# Design review: a minibinder for 2-C-methyl-D-erythritol 4-phosphate cytidylyltransferase

The starting design is a 69-residue minibinder that sets a helix and an edge strand against 2-C-methyl-D-erythritol 4-phosphate cytidylyltransferase from Burkholderiales. All structures and binding effects described here are computed, not measured.

Target sequence: MAGALADSGVADDTWVLVHDAARPGLPAAALGRLIDACLADPVGGLLALPVADTVKGGHERVERTLDRNGLWLAQTPQMFRAGVLRDALTAASVSGAVVTDEASAIEAAGYAPLLVPGAMRNFKVTWPDDFELMEKWL

Starting binder: EAEMVERTARAMEEMLLELIRAGKLPAKSVRIGPLRVVGGRPTIVLRAYLEEDDDEEPRVVIVRSPPPQ

This is the structural model for those sequences.
């Protein structure tokens, strides 16, 4: 996780984008939106989609319908200053905090990352044979 | 896997160049680095430079495989 930052040899105030290789369908417009928003922001942010479908909470059976207002599905890229990101990842590792993405480490460090509208095309691909599907988006 | 990282990194390179041409990324060039394994994960680093021979404040893009599921 933090090793990629160390190997890149970047200065602390360098902007870093971290992208999941399993998201080959990232549109240029979405990437542009992220960069524009984050360059103007003191913290940085991530691509995300607002939840569009009804969200159910429960175990085996529905217990409730959750308010989807203000809920987002995280995507990548995620864009932060290198020093802040490295420090956040290191602190989470030392404290044993559970982080699921780079943004969650930033959140654990007390920052509030910007939510930038992503794209449906930027979904995570899980099949090894999805080359034909990727070609349609690339 | 390594092929997925290479394909996604090349697509990212093209998108960054497009953004430079459109004036949306303040940079002049993009350099794509070699595939390396970092923390057990195939990784490619791209660097976007403000000047041709100035290594001051490059934008860095890290493209890597997802964690194991």
């Amino acid at each position: 996780m933090a090793g990629a930052l160390a190997d890149s040899g970047v200065a602390d105030d360098t902007w870093v984008l971290v992208h999941d290789a399993a998201r080959p369908g990232l549109p240029a417009a979405a990437l542009g939106r992220l960069i524009d928003a984050c360059l103007a922001d003191p913290v940085g942010g991530l691509l995300a989609l607002p939840v569009a479908d009804t969200v159910k909470g429960g175990h085996e059976r529905v217990e409730r319908t959750l308010d989807r207002n203000g809920l987002w599905l995280a995507q990548t890229p995620q864009m932060f200053r290198a020093g802040v990101l490295r420090d956040a990842l290191t602190a989470a590792s030392v404290s044993g905090a559970v982080v699921t993405d780079e943004a969650s480490a930033i959140e654990a460090a007390g920052y509030a990352p910007l939510l930038v509208p992503g794209a449906m095309r930027n979904f995570k691909v899980t099949w090894p044979d999805d080359f034909e599907l990727m070609e349609k988006w690339l | 896997e390594a092929e997925m990282v290479e394909r996604t990194a090349r697509a990212m390179e093209e998108m960054l160049l497009e953004l430079i041409r459109a004036g949306k990324l303040p940079a002049k060039s993009v350099r794509i680095g070699p595939l390396r394994v970092v923390g057990g994960r195939p990784t490619i680093v791209l660097r976007a430079y403000l000047e041709e021979d100035d290594d001051e404040e490059p934008r860095v893009v890290i493209v890597r495989s997802p964690p194991p599921q």

The binder's fourth strand pairs with the target, forming backbone hydrogen bonds from Val60, Ile62 and Arg64 to target Trp15, Leu17, His19 and Ala21. Its first helix runs from target Ala21 across Leu26, Ala28 and Leu31, and the following loop reaches target Ile35 and Leu39.

Each step mutates the running best, initially this design, and its mutations are carried forward only if predicted binding improves.

## Step 1: Met4 to Glu, Ile62 to Val

Met4, early in the helix, touches target Ala21 and Ala22, while Ile62 in the edge strand meets target Ala4 and Val16. Predicted binding is essentially unchanged, so the starting design stays. Glu4 keeps the contact with target Ala21. Val62 loses its side-chain contacts but preserves the backbone pairing, which may be enough here.

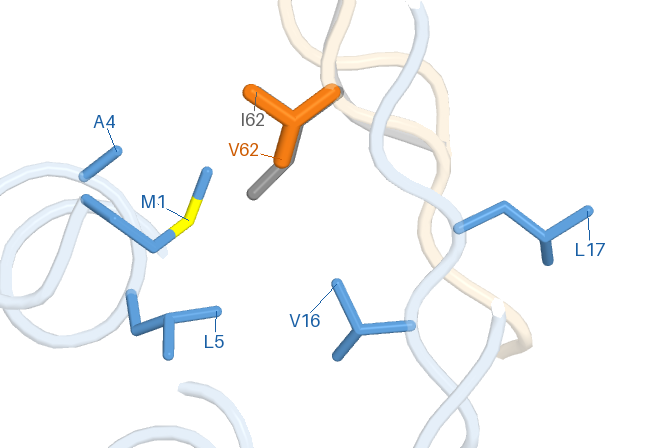
Ile62 to Val near target Ala4, Val16 and Leu17, with the old side chain gray, the new one orange and target residues blue. Only one of the repeated predictions is pictured each time, with dashes for its possible hydrogen bonds; the discussion ignores those that don't recur across predictions.

## Step 2: Met15 to Phe, Leu25 to Tyr, Ser65 to Glu

Helix residue Met15 lies against target Leu26, Ala28 and Leu31. In the loops, Leu25 meets target Ile35 and Ser65 grazes target Asp20 and Ala21. The variant comes out far behind in the prediction. Tyr25 keeps its partner and Glu65 stays peripheral, but Phe15 cedes target Leu31 to binder Leu16, and binder Pro26 leaves target Leu39. The rings may disturb how the helix and loop sit.

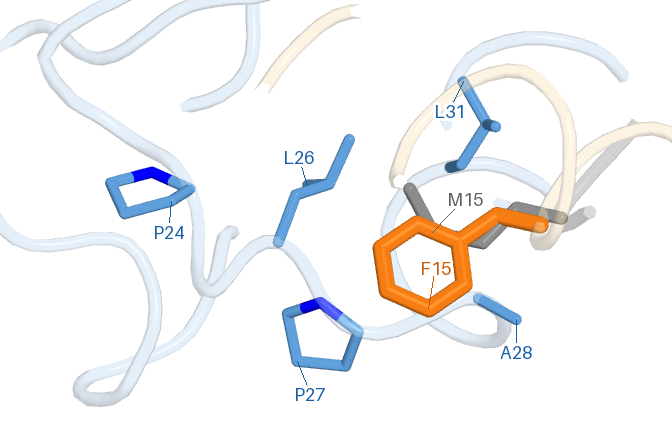
Met15 to Phe beside target Leu26, Ala28 and Leu31.

## Step 3: Glu57 to Thr, Pro58 to Asp

In the loop before the edge strand, Glu57 sits near the like-charged target Asp13, and Pro58 brushes target Thr14. The variant ties in silico and is set aside. Thr57 makes a backbone hydrogen bond to target Thr14, and Asp58 pairs with target Trp15. These seemingly helpful contacts do not explain the flat result.

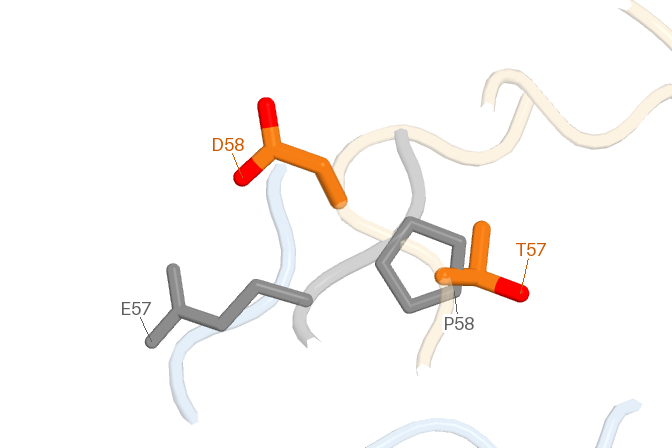
Glu57 to Thr and Pro58 to Asp, with the old binder overlaid on the new pose.

## Step 4: Glu1 to Gly, Met15 to Leu

Terminal Glu1 has no lasting target contact, whereas Met15 covers target Leu26, Ala28 and Leu31. The pair is expected to enhance affinity and enters the running best. Leu15 keeps the same partners, Gly1 remains free, and binder Met12 leaves target Leu31. Leucine may fill this hydrophobic patch with less flexibility to surrender than methionine, though the terminal mutation could also contribute.

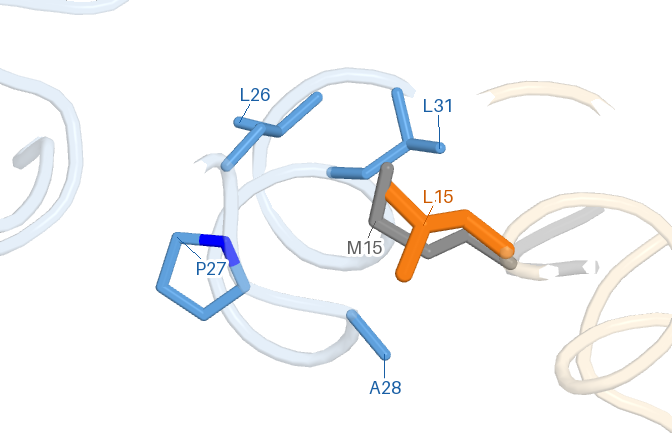
Met15 to Leu against target Leu26, Pro27, Ala28 and Leu31.

## Step 5: Leu19 to Ile, Leu25 to Gln

Leu19, further along the helix, rests on target Leu31 and Gly32, and Leu25 on target Ile35. Predicted binding is weaker. Ile19 no longer reaches target Gly32, Gln25 only skims target Ile35 and Leu39, and binder Arg47 loses its packing against target Ser8. Altered branching and a polar amide probably cover the hydrophobic target helix less well.

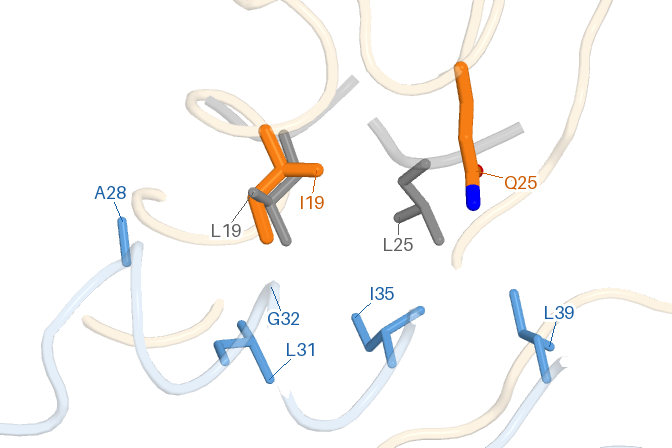
Leu19 to Ile and Leu25 to Gln along target Leu31, Gly32, Ile35 and Leu39.

## Step 6: Arg36 to Val, Glu57 to Gly, Arg64 to Phe

Arg36, in the second strand, forms a salt bridge with target Asp7, and Glu57 lies near target Asp13. Arg64 touches target Met1 and pairs with target His19 and Ala21. This combination underperforms in silico. Val36 and Gly57 make no steady contact, while Phe64 leans on target His19 without the backbone bonds. Losing those bonds and the salt bridge plausibly outweighs any relief of charge repulsion.

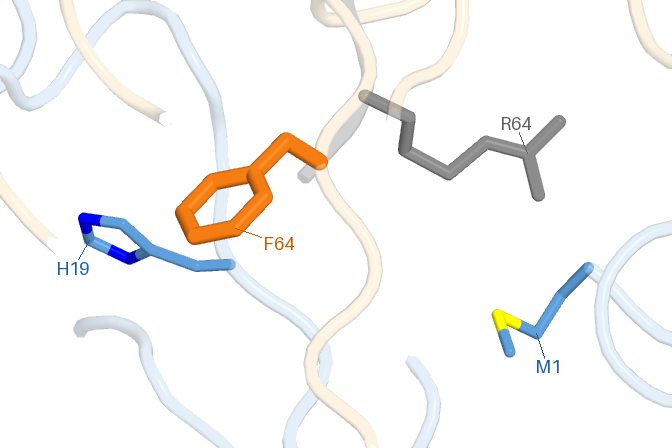
Arg64 to Phe near target Met1 and His19.

## Step 7: Leu25 to Trp, Arg64 to Leu, Ser65 to Leu

Leu25 contacts target Ile35, Arg64 pairs with target His19 and Ala21, and Ser65 is peripheral. The prediction shows little change, and the running best stands. Trp25 still meets target Ile35, but the pose shifts: binder Leu65 inherits the backbone bonds of position 64, and Val61 those of Val60. The strand appears to slip by one residue, which may compensate by keeping the pairing intact.

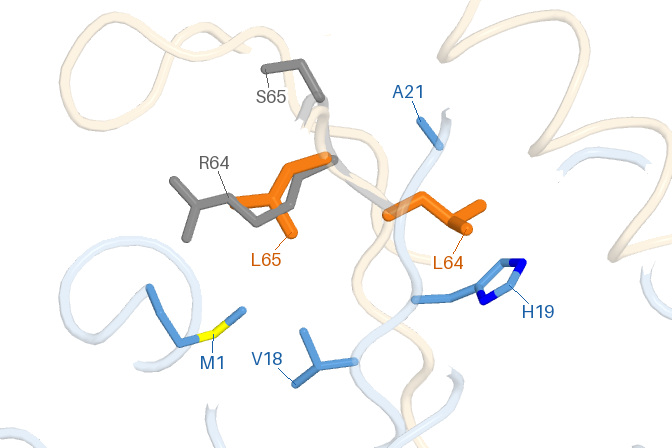
Arg64 to Leu and Ser65 to Leu beside target Met1, His19 and Ala21.

## Step 8: Thr8 to Ala, Ile62 to Val

Helix residue Thr8 touches target Ala21 and hydrogen bonds to its backbone. Ile62 sits among target Met1, Ala4 and Val16. Predicted binding holds level, and neither mutation is kept. Ala8 retains the contact without the bond, and Val62 retains its pairing and target Met1. The threonine hydroxyl seems dispensable, although a new salt bridge from binder Arg64 to target Glu102 could mask a cost.

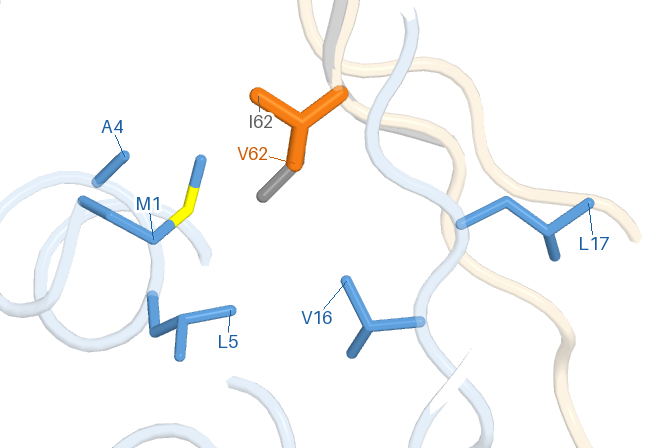
Ile62 to Val among target Met1, Ala4, Leu5 and Val16.

## Step 9: Glu3 to Leu, Arg59 to Lys

Glu3 places its negative charge near target Asp130, and Arg59, opening the edge strand, lightly touches target Trp15 and Leu39. Expected affinity is about the same, so both are dropped. Leu3 grazes target Glu132 and Lys59 settles against target Leu39, perhaps burying too little extra surface to matter.

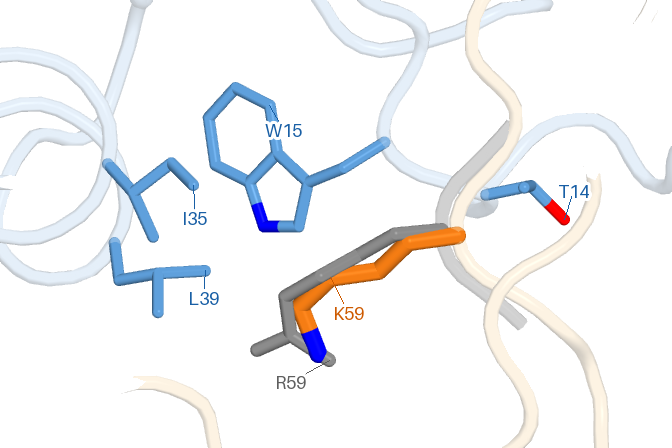
Arg59 to Lys near target Trp15, Ile35 and Leu39.

## Step 10: Met4 to Ile, Val60 to Tyr

Met4 contacts target Ala21, Ala22 and Trp127. Val60 touches target Val10 and pairs with target Trp15 and Leu17. The variant draws level in the prediction and is not adopted. Ile4 keeps only target Ala21, and Tyr60 loses the valine's packing and backbone bonds. A salt bridge from binder Arg7 to target Glu135 may compensate, but the contacts do not fully explain the tolerance.

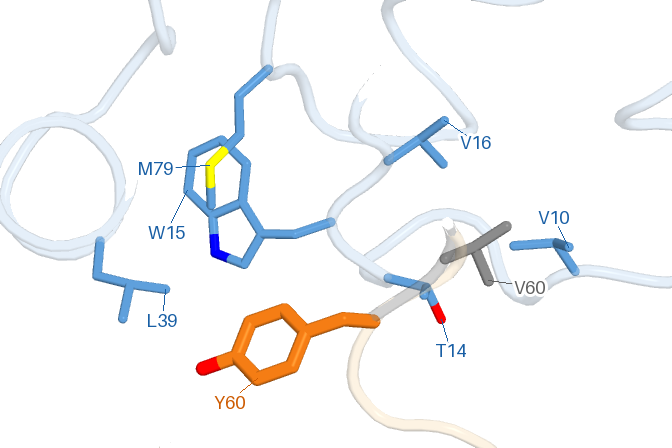
Val60 to Tyr beside target Val10, Thr14 and Trp15.

## Step 11: Leu15 to Ala, Leu19 to Ala

Together these helix leucines cover target Leu26, Ala28, Leu31 and Gly32. Shortening them is expected to reduce affinity. Ala15 reaches only target Ala28, and Ala19 has no steady partner. Neighbors pick up contacts, including binder Leu16 with target Leu31, but apparently cannot replace the lost hydrophobic bulk.

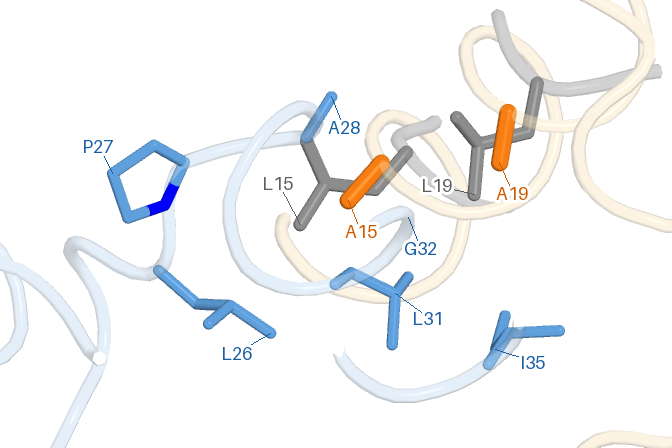
Leu15 to Ala and Leu19 to Ala facing target Leu26, Ala28, Leu31 and Gly32.

## Step 12: Val5 to Phe, Ile62 to Asn

Val5 in the helix touches target Ala21, while Ile62 combines strand pairing with contacts to target Met1, Ala4 and Val16. Predicted binding is much weaker. The binder adopts a different pose, with Phe5 still at target Ala21 and Asn62 disengaged. A polar amide probably suits this nonpolar site poorly, and the larger ring may add crowding; the effects cannot be separated.

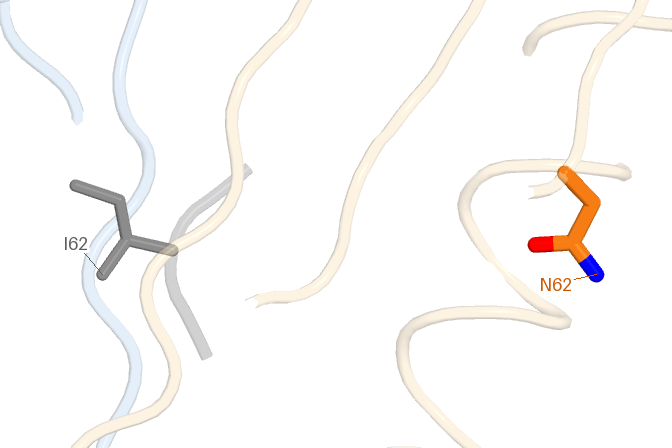
Ile62 to Asn, with the old binder overlaid on the new pose.

## Step 13: Glu3 to Trp, Met12 to Asn, Arg59 to Tyr

Glu3 lies near target Asp130, mid-helix Met12 contacts target His19 and Leu26, and Arg59 skims target Trp15 and Leu39. The variant outperforms in silico and becomes the running best. Trp3 meets target Phe131, and Tyr59 lies against target Trp15 and Leu39, while Asn12 only brushes the methionine's partners. Aromatic packing and the removal of a repulsive charge may outweigh a looser fit at position 12.

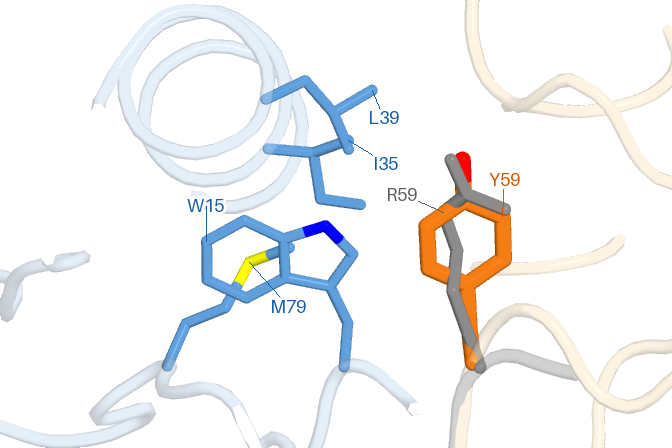
Arg59 to Tyr near target Trp15, Ile35, Leu39 and Met79.

## Step 14: Thr8 to Tyr, Leu25 to Met

Thr8 hydrogen bonds to the backbone of target Ala21, and Leu25 rests on target Ile35. Predicted binding is sharply reduced. Tyr8 touches target Ala21 and Pro24 without that bond, and Met25 makes only glancing contact. Binder Met4 and Val5 both leave target Ala21, suggesting that the ring props the start of the helix away.

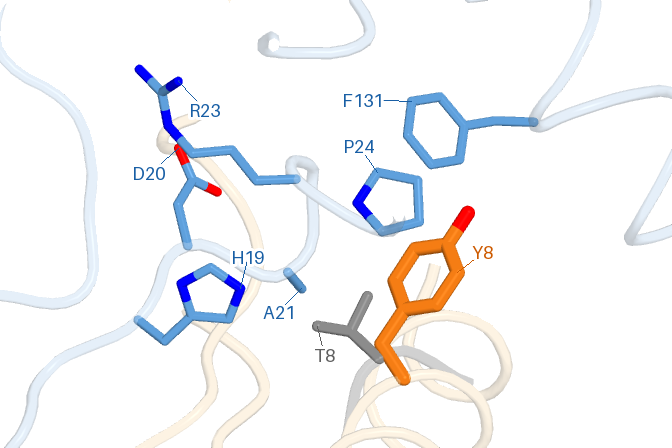
Thr8 to Tyr near target Ala21, Pro24 and Phe131.

## Step 15: Asn12 to Met, Glu57 to Pro

Asn12 grazes target His19 and Leu26, and Glu57 now grazes target Val10 and Thr14. This variant comes out ahead in the prediction, and both mutations are carried forward. The restored Met12 presses against target His19, and Pro57 makes a backbone hydrogen bond to target Thr14. Methionine probably fills its space better, while proline may stiffen the approach to the edge strand.

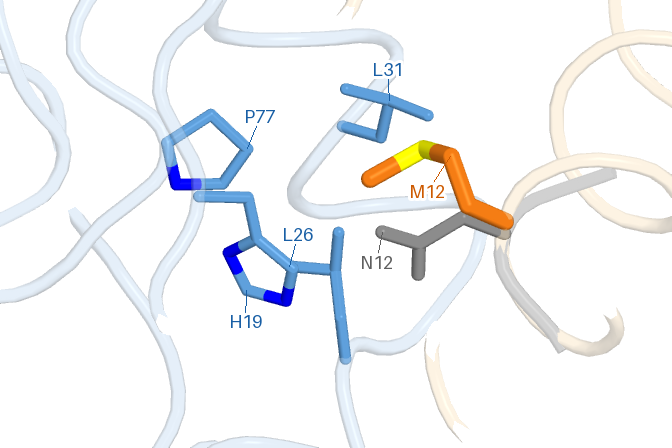
Asn12 to Met among target His19, Leu26, Leu31 and Pro77.

## Step 16: Val38 to Glu, Val45 to Leu

From the second and third strands, Val38 touches target Gly3 and Ala4, and Val45 touches target Ser8. Predicted binding is about unchanged, leaving the running best in place. Glu38 keeps target Ala4, Leu45 loosens its contact, and binder Arg47 loses its hydrogen bond to target Ser8. This flank seems to contribute little.

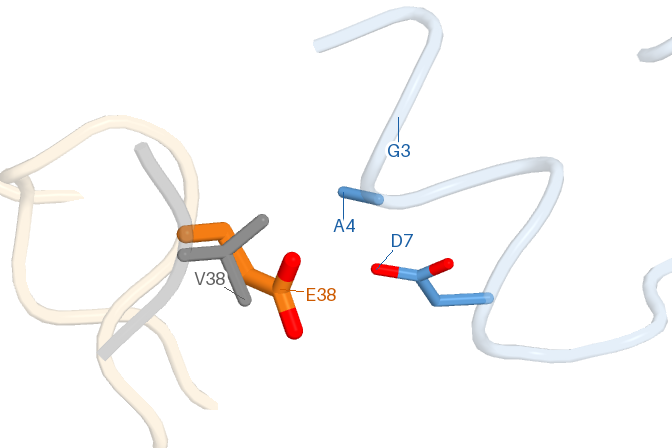
Val38 to Glu beside target Gly3, Ala4 and Asp7.

## Step 17: Met4 to Val, Leu15 to Phe, Leu25 to Met

Met4 meets target Ala21 and Ala22, Leu15 covers target Leu26, Ala28 and Leu31, and Leu25 touches target Ile35. The trio comes out behind in the prediction. Val4 loses target Ala22, while Met25 keeps its partner. As in step 2, Phe15 gives up target Leu31 to binder Leu16, suggesting that a flat ring fits poorly here, although neither step isolates it.

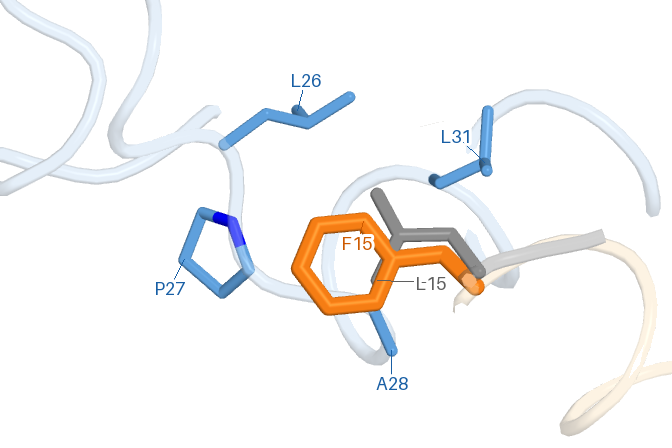
Leu15 to Phe against target Leu26, Ala28 and Leu31.

## Step 18: Leu19 to Ala, Arg47 to Leu, Tyr59 to Asp

Leu19 covers target Leu31 and Gly32, third-strand Arg47 hydrogen bonds to target Ser8, and Tyr59 lies against target Trp15 and Leu39. The variant underperforms heavily in silico. Ala19 and Asp59 make only faint contact, Leu47 makes none, and binder Pro26 leaves target Leu39. Lost hydrophobic coverage is the likelier cause, since step 16 tolerates losing the Arg47 bond.

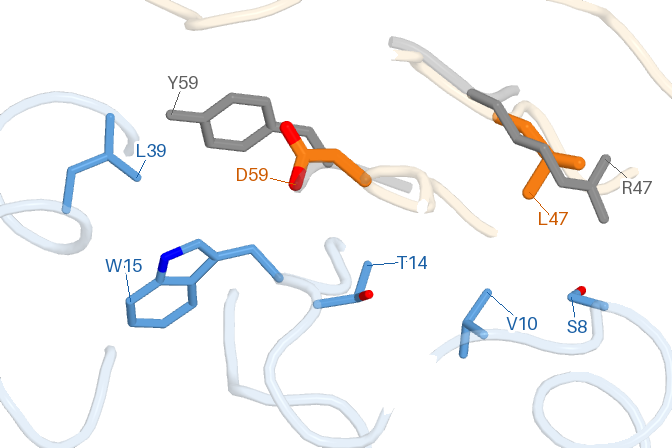
Tyr59 to Asp and Arg47 to Leu near target Ser8, Trp15 and Leu39.

## Step 19: Thr8 to Ile, Val61 to Lys, Arg64 to Gln

Thr8 sits against target Ala21 and Pro24. In the edge strand, Val61 contacts target Leu17 and Arg64 pairs with target His19 and Ala21. These mutations are expected to reduce affinity greatly. Ile8 loses the hydrogen bond but reaches target Leu138, and binder Met4 and Val5 again leave target Ala21. Lys61 and Gln64 only skim their partners. Both helix and strand are probably unsettled, so no single mutation takes the blame.

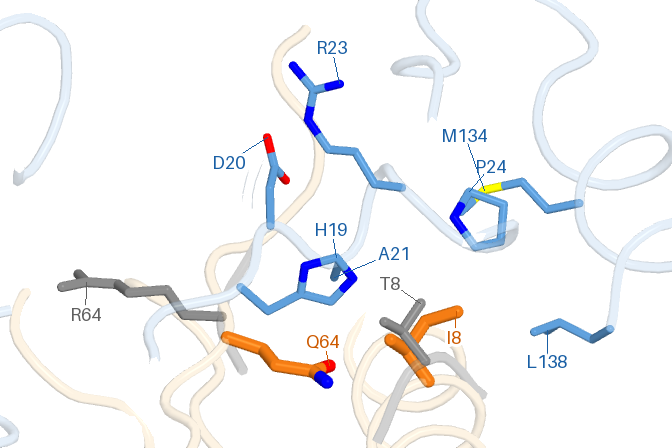
Thr8 to Ile and Arg64 to Gln around target His19, Ala21, Pro24 and Leu138.

## The best design and what the target wants

The overall best is the step 15 design, whose predicted binding is far stronger than the start's and whose interface is modelled with confidence. It carries Glu1 to Gly, Glu3 to Trp, Met15 to Leu, Glu57 to Pro and Arg59 to Tyr.

Final binder: GAWMVERTARAMEELLLELIRAGKLPAKSVRIGPLRVVGGRPTIVLRAYLEEDDDEPPYVVIVRSPPPQ

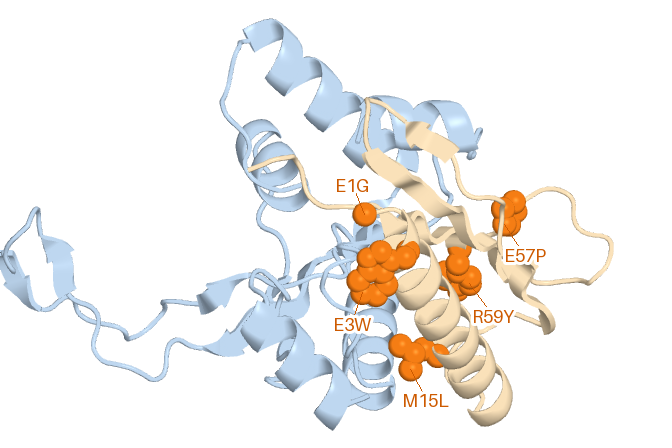
The final complex, with the target pale blue, the binder pale orange and side chains that differ from the start as orange spheres.

The predictions favor an edge strand, binder positions 60 to 64, paired with target Trp15 through Ala21. Position 62 suits isoleucine or valine, and the best design keeps Val61 and Arg64. Variants that lose the backbone bonds to target His19 and Ala21 fall behind, while position 60 is more forgiving.

Along the target's hydrophobic helix, they favor leucines at binder positions 15 and 19 and a nonpolar residue such as leucine at 25. Position 8 appears to need a small side chain, threonine or alanine. Tyr59 with Trp3, and Pro57 with Met12, belong to favored combinations, though none is tested alone and Trp3 is not a steady contact in the final model.

The predictions argue against bulk at binder position 8, phenylalanine at 15, alanines at 15 and 19, and polar replacements such as Asp59, Lys61 or Asn62 facing nonpolar target surface. Each of these cautions comes from mutations made in combination.